# Fitting a nanobody to the helix and strand edge of Prp

A surface that mixes nonpolar side chains, exposed backbone and charges asks a binder to cover the nonpolar parts without stranding polar groups away from water. The ribosomal processing cysteine protease Prp from Lachnospiraceae presents such a site, where an acidic helix lies beside a strand bearing isoleucine, methionine and lysine. All structures and binding effects described here are computed, not measured.

Target sequence: MMTKIKITNVPGYCHIRIEGHAGYGFANLLPEGNDIVCAAISVLGQTAAQCIMDMSEAGKVGIKEMTIKDALIDIKAIPKQIHKSELDIMVKTIKTGYELLAKAHPAYISLGWET

Starting nanobody: QVQLQESGGGLVQAGGSLRLSCAASGRNLSINAMGWYRQAPGKERELVATIYGEDIPRYADSVRGRFTIARDNAKNTVYLQMNSLNPEDTAVYYCNADMFEENSDIVYDYWGQGTQVTVSS

The two are predicted to dock like this:
Amino acid sequence: MMTKIKITNVPGYCHIRIEGHAGYGFANLLPEGNDIVCAAISVLGQTAAQCIMDMSEAGKVGIKEMTIKDALIDIKAIPKQIHKSELDIMVKTIKTGYELLAKAHPAYISLGWET
Amino acid sequence: QVQLQESGGGLVQAGGSLRLSCAASGRNLSINAMGWYRQAPGKERELVATIYGEDIPRYADSVRGRFTIARDNAKNTVYLQMNSLNPEDTAVYYCNADMFEENSDIVYDYWGQGTQVTVSS
């Protein structure tokens, strides 16, 4: 079982998609490593979502789409030109977090970056 | 032309309730975030509540549990149910929406004219 993280961050467009079974199957099967990995995936995904909502509320990005539900976070955001660098730093931070997690638990995480 | 029209403000006693409405009018714009901000005299405008998509609400800590945001996407209308009002809720309440054209990644940030909410002690 593997969570898929795809991030596209190009001029004028950011798409963050985190999909896969996050905790229900692992809680029922009781593997200790899987619970820790699902928790880390969820915190990073929720952090990305919270940061983008904070930026939207500050007038720095527009949210074109946002879905947050079991096993799916899917966000499409449009940065205002003068605030693009703030979004870029946030996205780089989230990418680094997922890269560290994927190095520690490569059987559980698939990464796809597009720039 | 796009417009946001607020309604439902007024005077209410402490402990009372009001329901604000904001209807977006205009053609062929996608709206994915709508919300309410407020500004009391001498203070900065602050978030009250916003809703992303159909079902992702966010609330300022000061209104959590008392206010409920809901959206009717078929009508491009957002509602703010305000319960257990206190005098510190007195402010002009502004509707806000981020709007996108179907074939564009250009963001249009629109604000309503505001509606006064006054809570008497």

Numbering runs sequentially along each chain, without an antibody scheme. Target residues are marked Prp, and all others belong to the nanobody. Each round modifies the baseline, the best design so far.

## CDR1 and the strand edge

Round 1 makes Ala33Val/Asp109Asn, and the modelled interaction gets stronger. In CDR1, Ala33 has no lasting contact, whereas the larger valine reaches Prp Ile63, a suitably nonpolar partner. In CDR3, Asn109 gives up the aspartate's salt bridge to Prp Lys80, while elsewhere Thr50 gains a hydrogen bond to Prp Glu57. The contributions cannot be separated, and both substitutions enter the baseline.

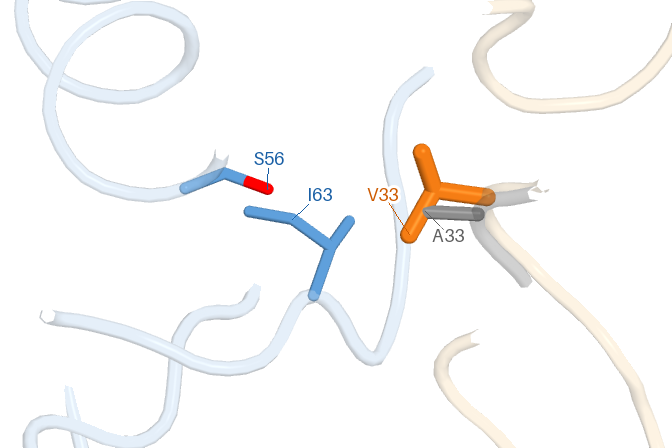
Ala33Val beside Prp Ser56 and Ile63, with the old side chain gray, the new one orange and target residues blue. Throughout, dashed lines are the polar contacts of just the one model drawn; the text goes by what most predictions agree on, which may be fewer bonds.

Round 2, Asn32Arg, is disfavored by the calculation. Either CDR1 residue lies against Prp Ile63 and Lys64, but arginine trades a hydrogen bond to the backbone of Prp Lys64 for a salt bridge with Prp Glu65. A flexible charge pair may be worth less here than a short link to the strand itself. Asn32 stays.

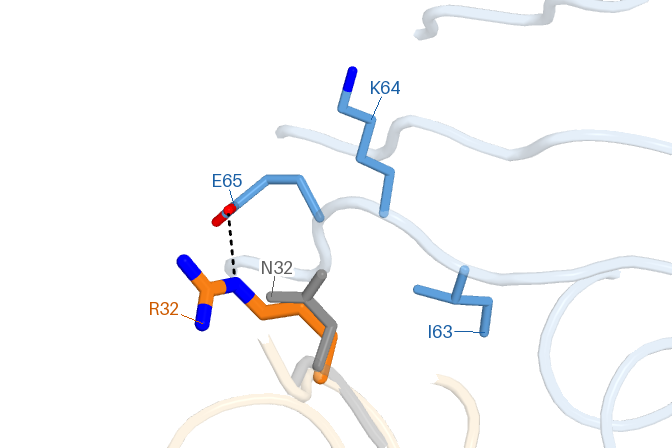
Asn32Arg with Prp Ile63, Lys64 and Glu65.

## Contacts from CDR2 and CDR3

With Thr50Ser/Gly53Tyr in round 3, the modelled interaction gets much weaker. In the baseline's CDR2, Thr50 hydrogen-bonds to Prp Glu57 and Gly53 only grazes Prp Met66. The variant cannot be placed reliably, so its contacts are unknown. Serine may hold its hydroxyl less firmly, or tyrosine may crowd a loop shaped around glycine. Neither is kept.

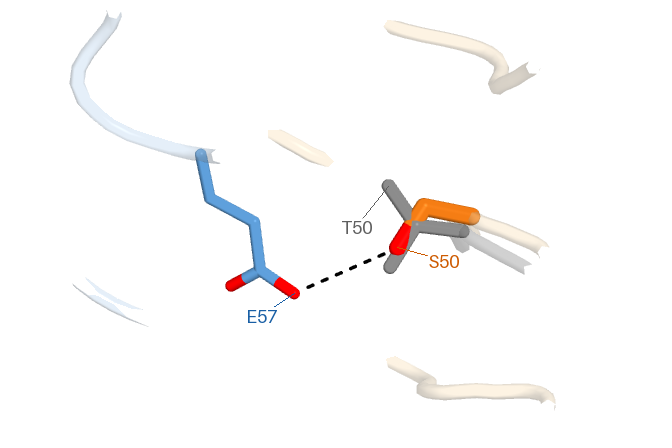
Thr50Ser next to Prp Glu57.

Round 4 introduces Asp105Trp, which the calculation strongly disfavors. This CDR3 aspartate forms a salt bridge with Prp Lys64, and with tryptophan no dependable complex emerges. The lone substitution shows that the position matters, though lost charge and added bulk are both plausible causes. Asp105 remains.

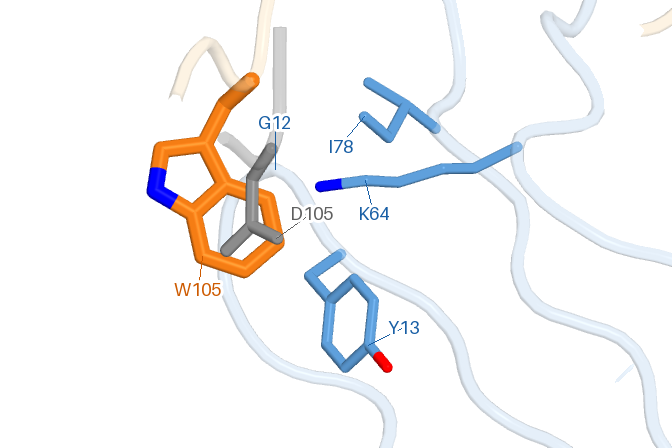
Asp105Trp among Prp Gly12, Tyr13, Lys64 and Ile78.

In round 5, Ile56Val/Phe100Asn greatly weakens the modelled interaction. Ile56 in CDR2 ordinarily rests on Prp Met66 and Ile68, and Phe100 in CDR3 on Prp Lys64. Both substitutions remove nonpolar surface, which may explain why the variant has no well-defined placement. The baseline is unchanged.

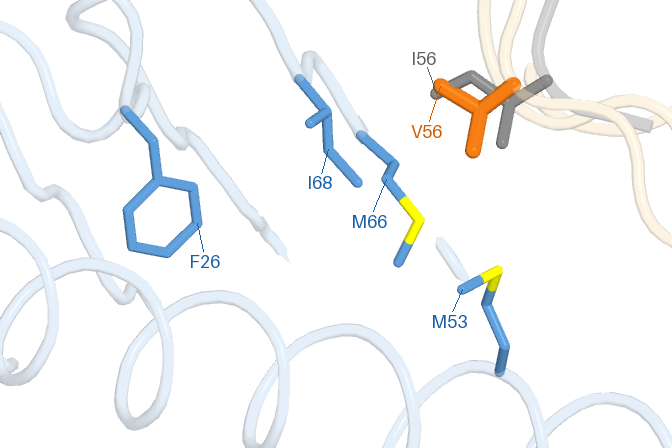
Ile56Val with Prp Phe26, Met53, Met66 and Ile68.

## Between helix and strand

Round 6 makes Tyr52Phe, and the calculation favors it. The CDR2 tyrosine sits against Prp Met53, Glu57, Ile63 and Met66, hydrogen-bonding to Prp Glu57 and the backbone of Prp Met53. Phenylalanine loses those bonds but keeps the packing and extends it to Prp Ser56. A buried hydroxyl must repay the cost of leaving water, and this one perhaps does not. Phe52 joins the baseline.

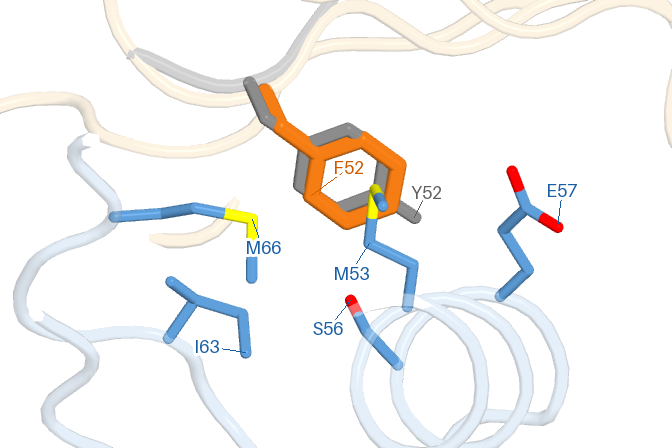
Tyr52Phe amid Prp Met53, Ser56, Glu57, Ile63 and Met66.

Phe52Tyr/Asp105Asn, in round 7, is heavily disfavored by the calculation and is dropped. No trustworthy arrangement is found. Restoring the hydroxyl undoes the previous gain, while asparagine, though close to aspartate in size, cannot form the salt bridge to Prp Lys64. Both changes probably contribute.

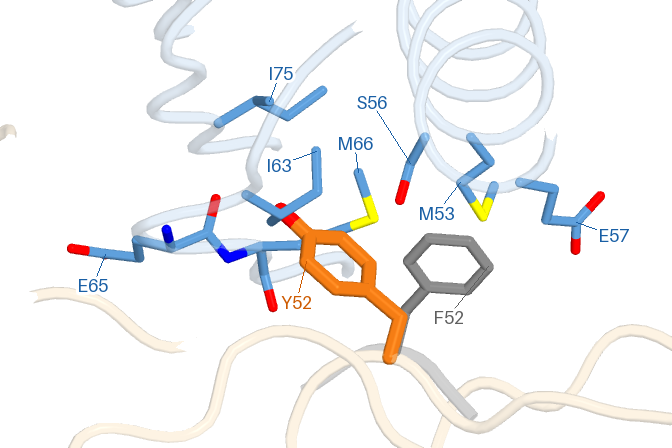
Phe52Tyr laid onto the earlier design's pose, near Prp Met53, Glu57, Ile63 and Met66.

Round 8 tries Phe52Leu/Asp105Arg, and the modelled interaction becomes far weaker. The complex is too uncertain to inspect, but leucine lacks the flat ring that spans helix and strand, and arginine would bring a positive charge toward Prp Lys64. Either could be responsible, and the baseline stands.

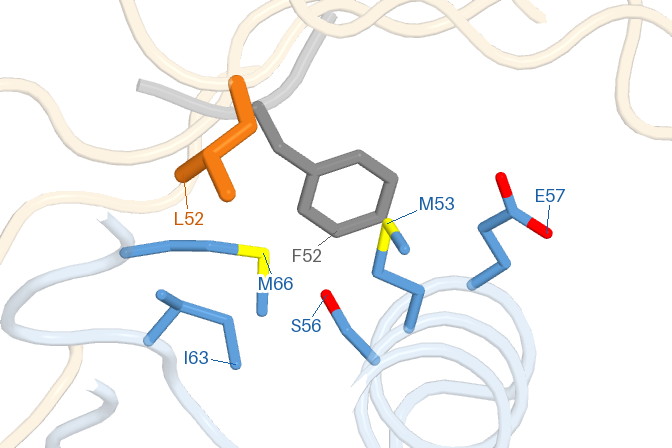
Phe52Leu superimposed on the earlier pose, with Prp Met53, Ser56, Glu57, Ile63 and Met66.

For Thr50Leu/Phe52Trp in round 9, the calculation is sharply unfavorable. Leu50 still touches Prp Glu57 but cannot hydrogen-bond to it. Trp52 gains a hydrogen bond to Prp Ser56 while losing contact with Prp Glu57 and Ile63. Ile56 now reaches Prp Met53, but framework Tyr37 loses its bond to the backbone of Prp Glu57. The larger pair seems to disturb the fit around that glutamate, and it is discarded.

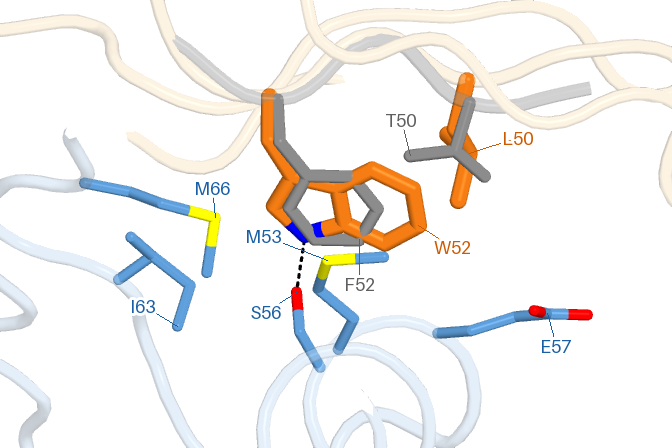
Thr50Leu/Phe52Trp facing Prp Met53, Ser56, Glu57, Ile63 and Met66.

## Along the strand backbone

Round 10 brings Val33Glu/Asp98Glu and a much weaker modelled interaction. In the baseline, Val33 covers Prp Ile63, and Asp98 in CDR3 hydrogen-bonds to that residue's backbone. The variant has no reliable placement. Long acidic side chains may be hard to bury against an isoleucine, especially near Prp Glu57. Neither is adopted.

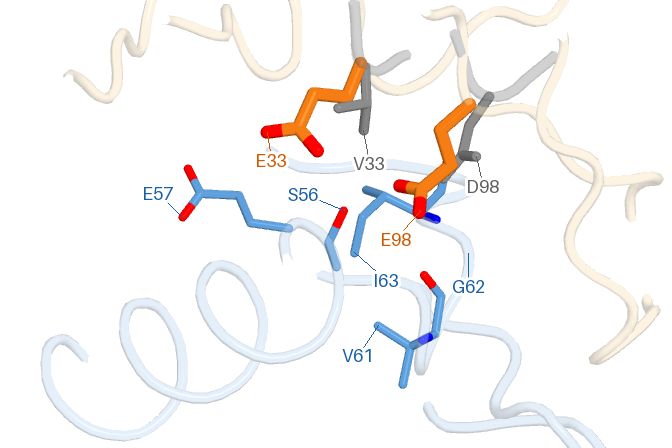
Val33Glu/Asp98Glu laid onto the earlier pose, beside Prp Ser56, Glu57, Val61, Gly62 and Ile63.

Round 11, Phe52Met/Val107Gln, is strongly disfavored by the calculation and set aside. Methionine replaces the rigid ring with a flexible chain, and glutamine puts an amide where Val107 of CDR3 meets Prp Gly62 and Ile78. Poorer nonpolar packing is a reasonable inference, though no credible complex is available to confirm it.

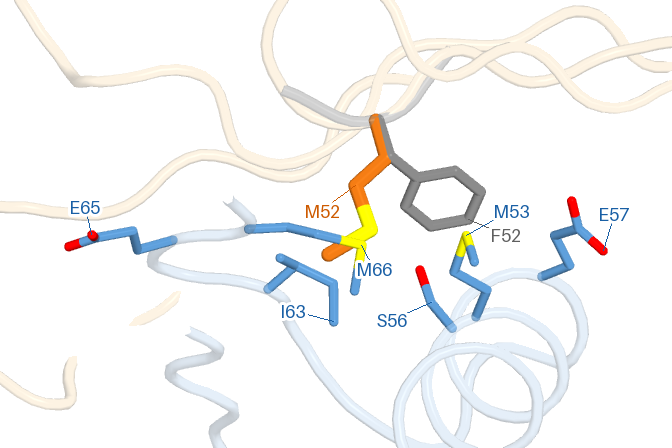
Phe52Met overlaid on the earlier pose, near Prp Met53, Glu57, Ile63 and Met66.

Round 12 makes Pro57Thr/Asp98Gln, and the modelled interaction strengthens. Neither residue at CDR2 position 57 holds a steady contact. Gln98 keeps the bond to the backbone of Prp Ile63, adds hydrogen bonds to Prp Ser56 and the backbone of Prp Val61, and lies against Prp Gly62. Nearby, Asn32 bonds to the backbone of Prp Ile63 and Val107 reaches Prp Lys80, while Phe52 loses touch with Prp Ser56.

Unlike the similarly sized glutamate, glutamine both donates and accepts hydrogen bonds, which may suit exposed backbone. Removing proline could also alter CDR2, so the gain belongs to the pair, and both are carried forward.

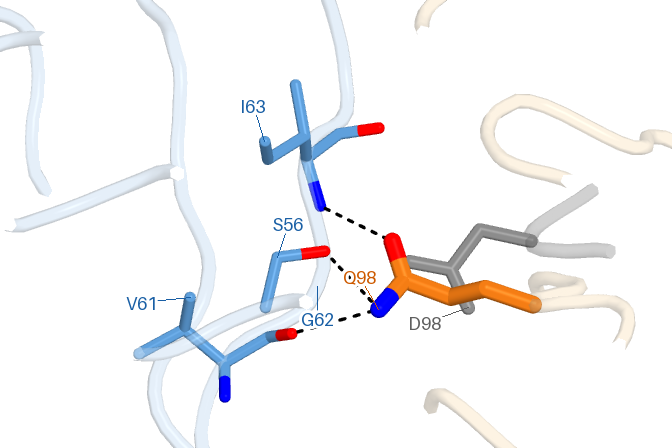
Asp98Gln with Prp Ser56, Val61, Gly62 and Ile63.

## The charged rim

In round 13, Arg58Asp/Asp105Glu leaves the modelled interaction far weaker. Arg58 in CDR2 normally leans on Prp Met53 and forms salt bridges with Prp Asp54 and Glu57, which would probably repel aspartate. Glu105 keeps its charge but may be too long for the fit against Prp Lys64 and Ile78. The variant's geometry is unresolved, and the baseline holds.

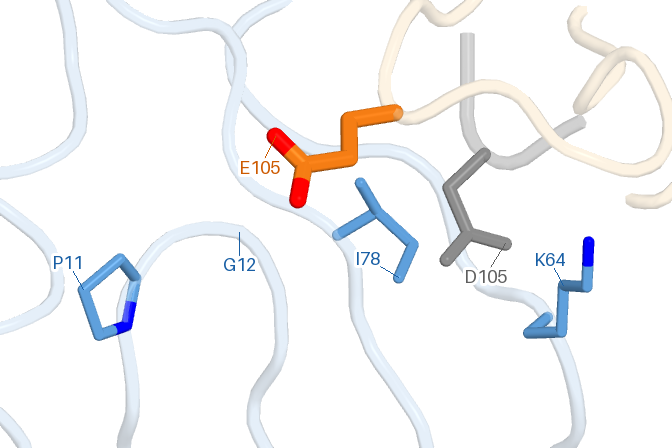
Asp105Glu placed on the earlier pose, with Prp Pro11, Gly12, Lys64 and Ile78.

Round 14 tests Leu29Phe/Asn109Asp, and the modelled interaction is essentially unchanged. Position 29 in CDR1 makes no persistent contact with either side chain. Asn109, which by now hydrogen-bonds to Prp Lys80, gives way to an aspartate that forms a salt bridge there. Arg58 gains a hydrogen bond to Prp Gln50, and Gln98 another to the backbone of Prp Ser56. These contacts bring no clear benefit, so the baseline is retained.

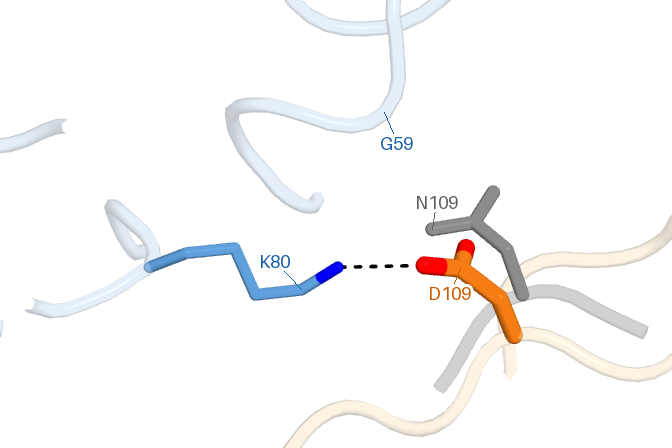
Asn109Asp beside Prp Gly59 and Lys80.

Asn103Asp/Asn109Asp, in round 15, is neither favored nor disfavored by the calculation. Position 103 in CDR3 has no stable partner before or after. The salt bridge and added hydrogen bonds of round 14 reappear, while Gln98 loses its packing against Prp Gly62. An exposed lysine may be served about equally by an amide or a carboxylate. Neither substitution is kept.

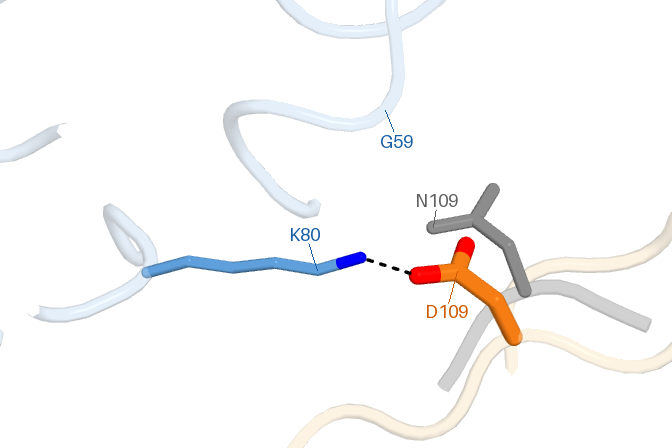
Asn109Asp in this variant, with Prp Gly59 and Lys80.

Round 16 makes Ile56Gly/Arg58Tyr, which the calculation disfavors by a wide margin. Glycine removes the side chain covering Prp Met66 and Ile68, and tyrosine cannot replace the charge pairing with Prp Asp54 and Glu57. With no convincing complex, either loss remains a possible cause, and the baseline stays.

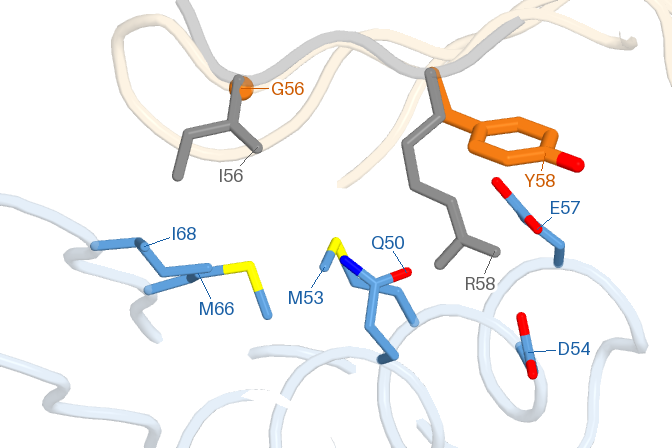
Ile56Gly/Arg58Tyr laid onto the earlier pose, with Prp Gln50, Met53, Asp54, Glu57, Met66 and Ile68.

## The whole interface

The best design comes from round 12 and carries Ala33Val/Tyr52Phe/Pro57Thr/Asp98Gln/Asp109Asn. The calculation favors it greatly over the start, although confidence in its interface is only moderate.

Final nanobody: QVQLQESGGGLVQAGGSLRLSCAASGRNLSINVMGWYRQAPGKERELVATIFGEDITRYADSVRGRFTIARDNAKNTVYLQMNSLNPEDTAVYYCNAQMFEENSDIVYNYWGQGTQVTVSS

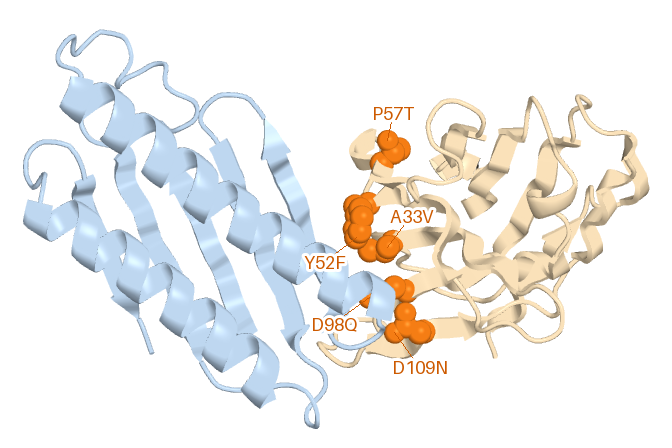
The final complex, with Prp pale blue, the nanobody pale orange and side chains that differ from the start as orange spheres.

The predictions favor a nonpolar center, with phenylalanine at 52 against Prp Met53, Ile63 and Met66, flanked by Ile56 and a small hydrophobic residue at 33. Phe100 and Val107 continue the packing along the strand. Neutral hydrogen-bonding groups surround this center: Asn32 and Gln98 meet the strand backbone, while Tyr37 and Thr50 engage Prp Glu57, which Leu47 also covers. At the rim, the favored design pairs Arg58 with the acidic helix and Asp105 with Prp Lys64, whereas position 109 appears to accept asparagine or aspartate.

The predictions disfavor arginine at 32 and tryptophan at 105. On the less direct evidence of paired substitutions, they also argue against removing or reversing the charges at 58 and 105, enlarging 50 and 52 together, trimming the nonpolar contacts, or placing glutamates against Prp Ile63.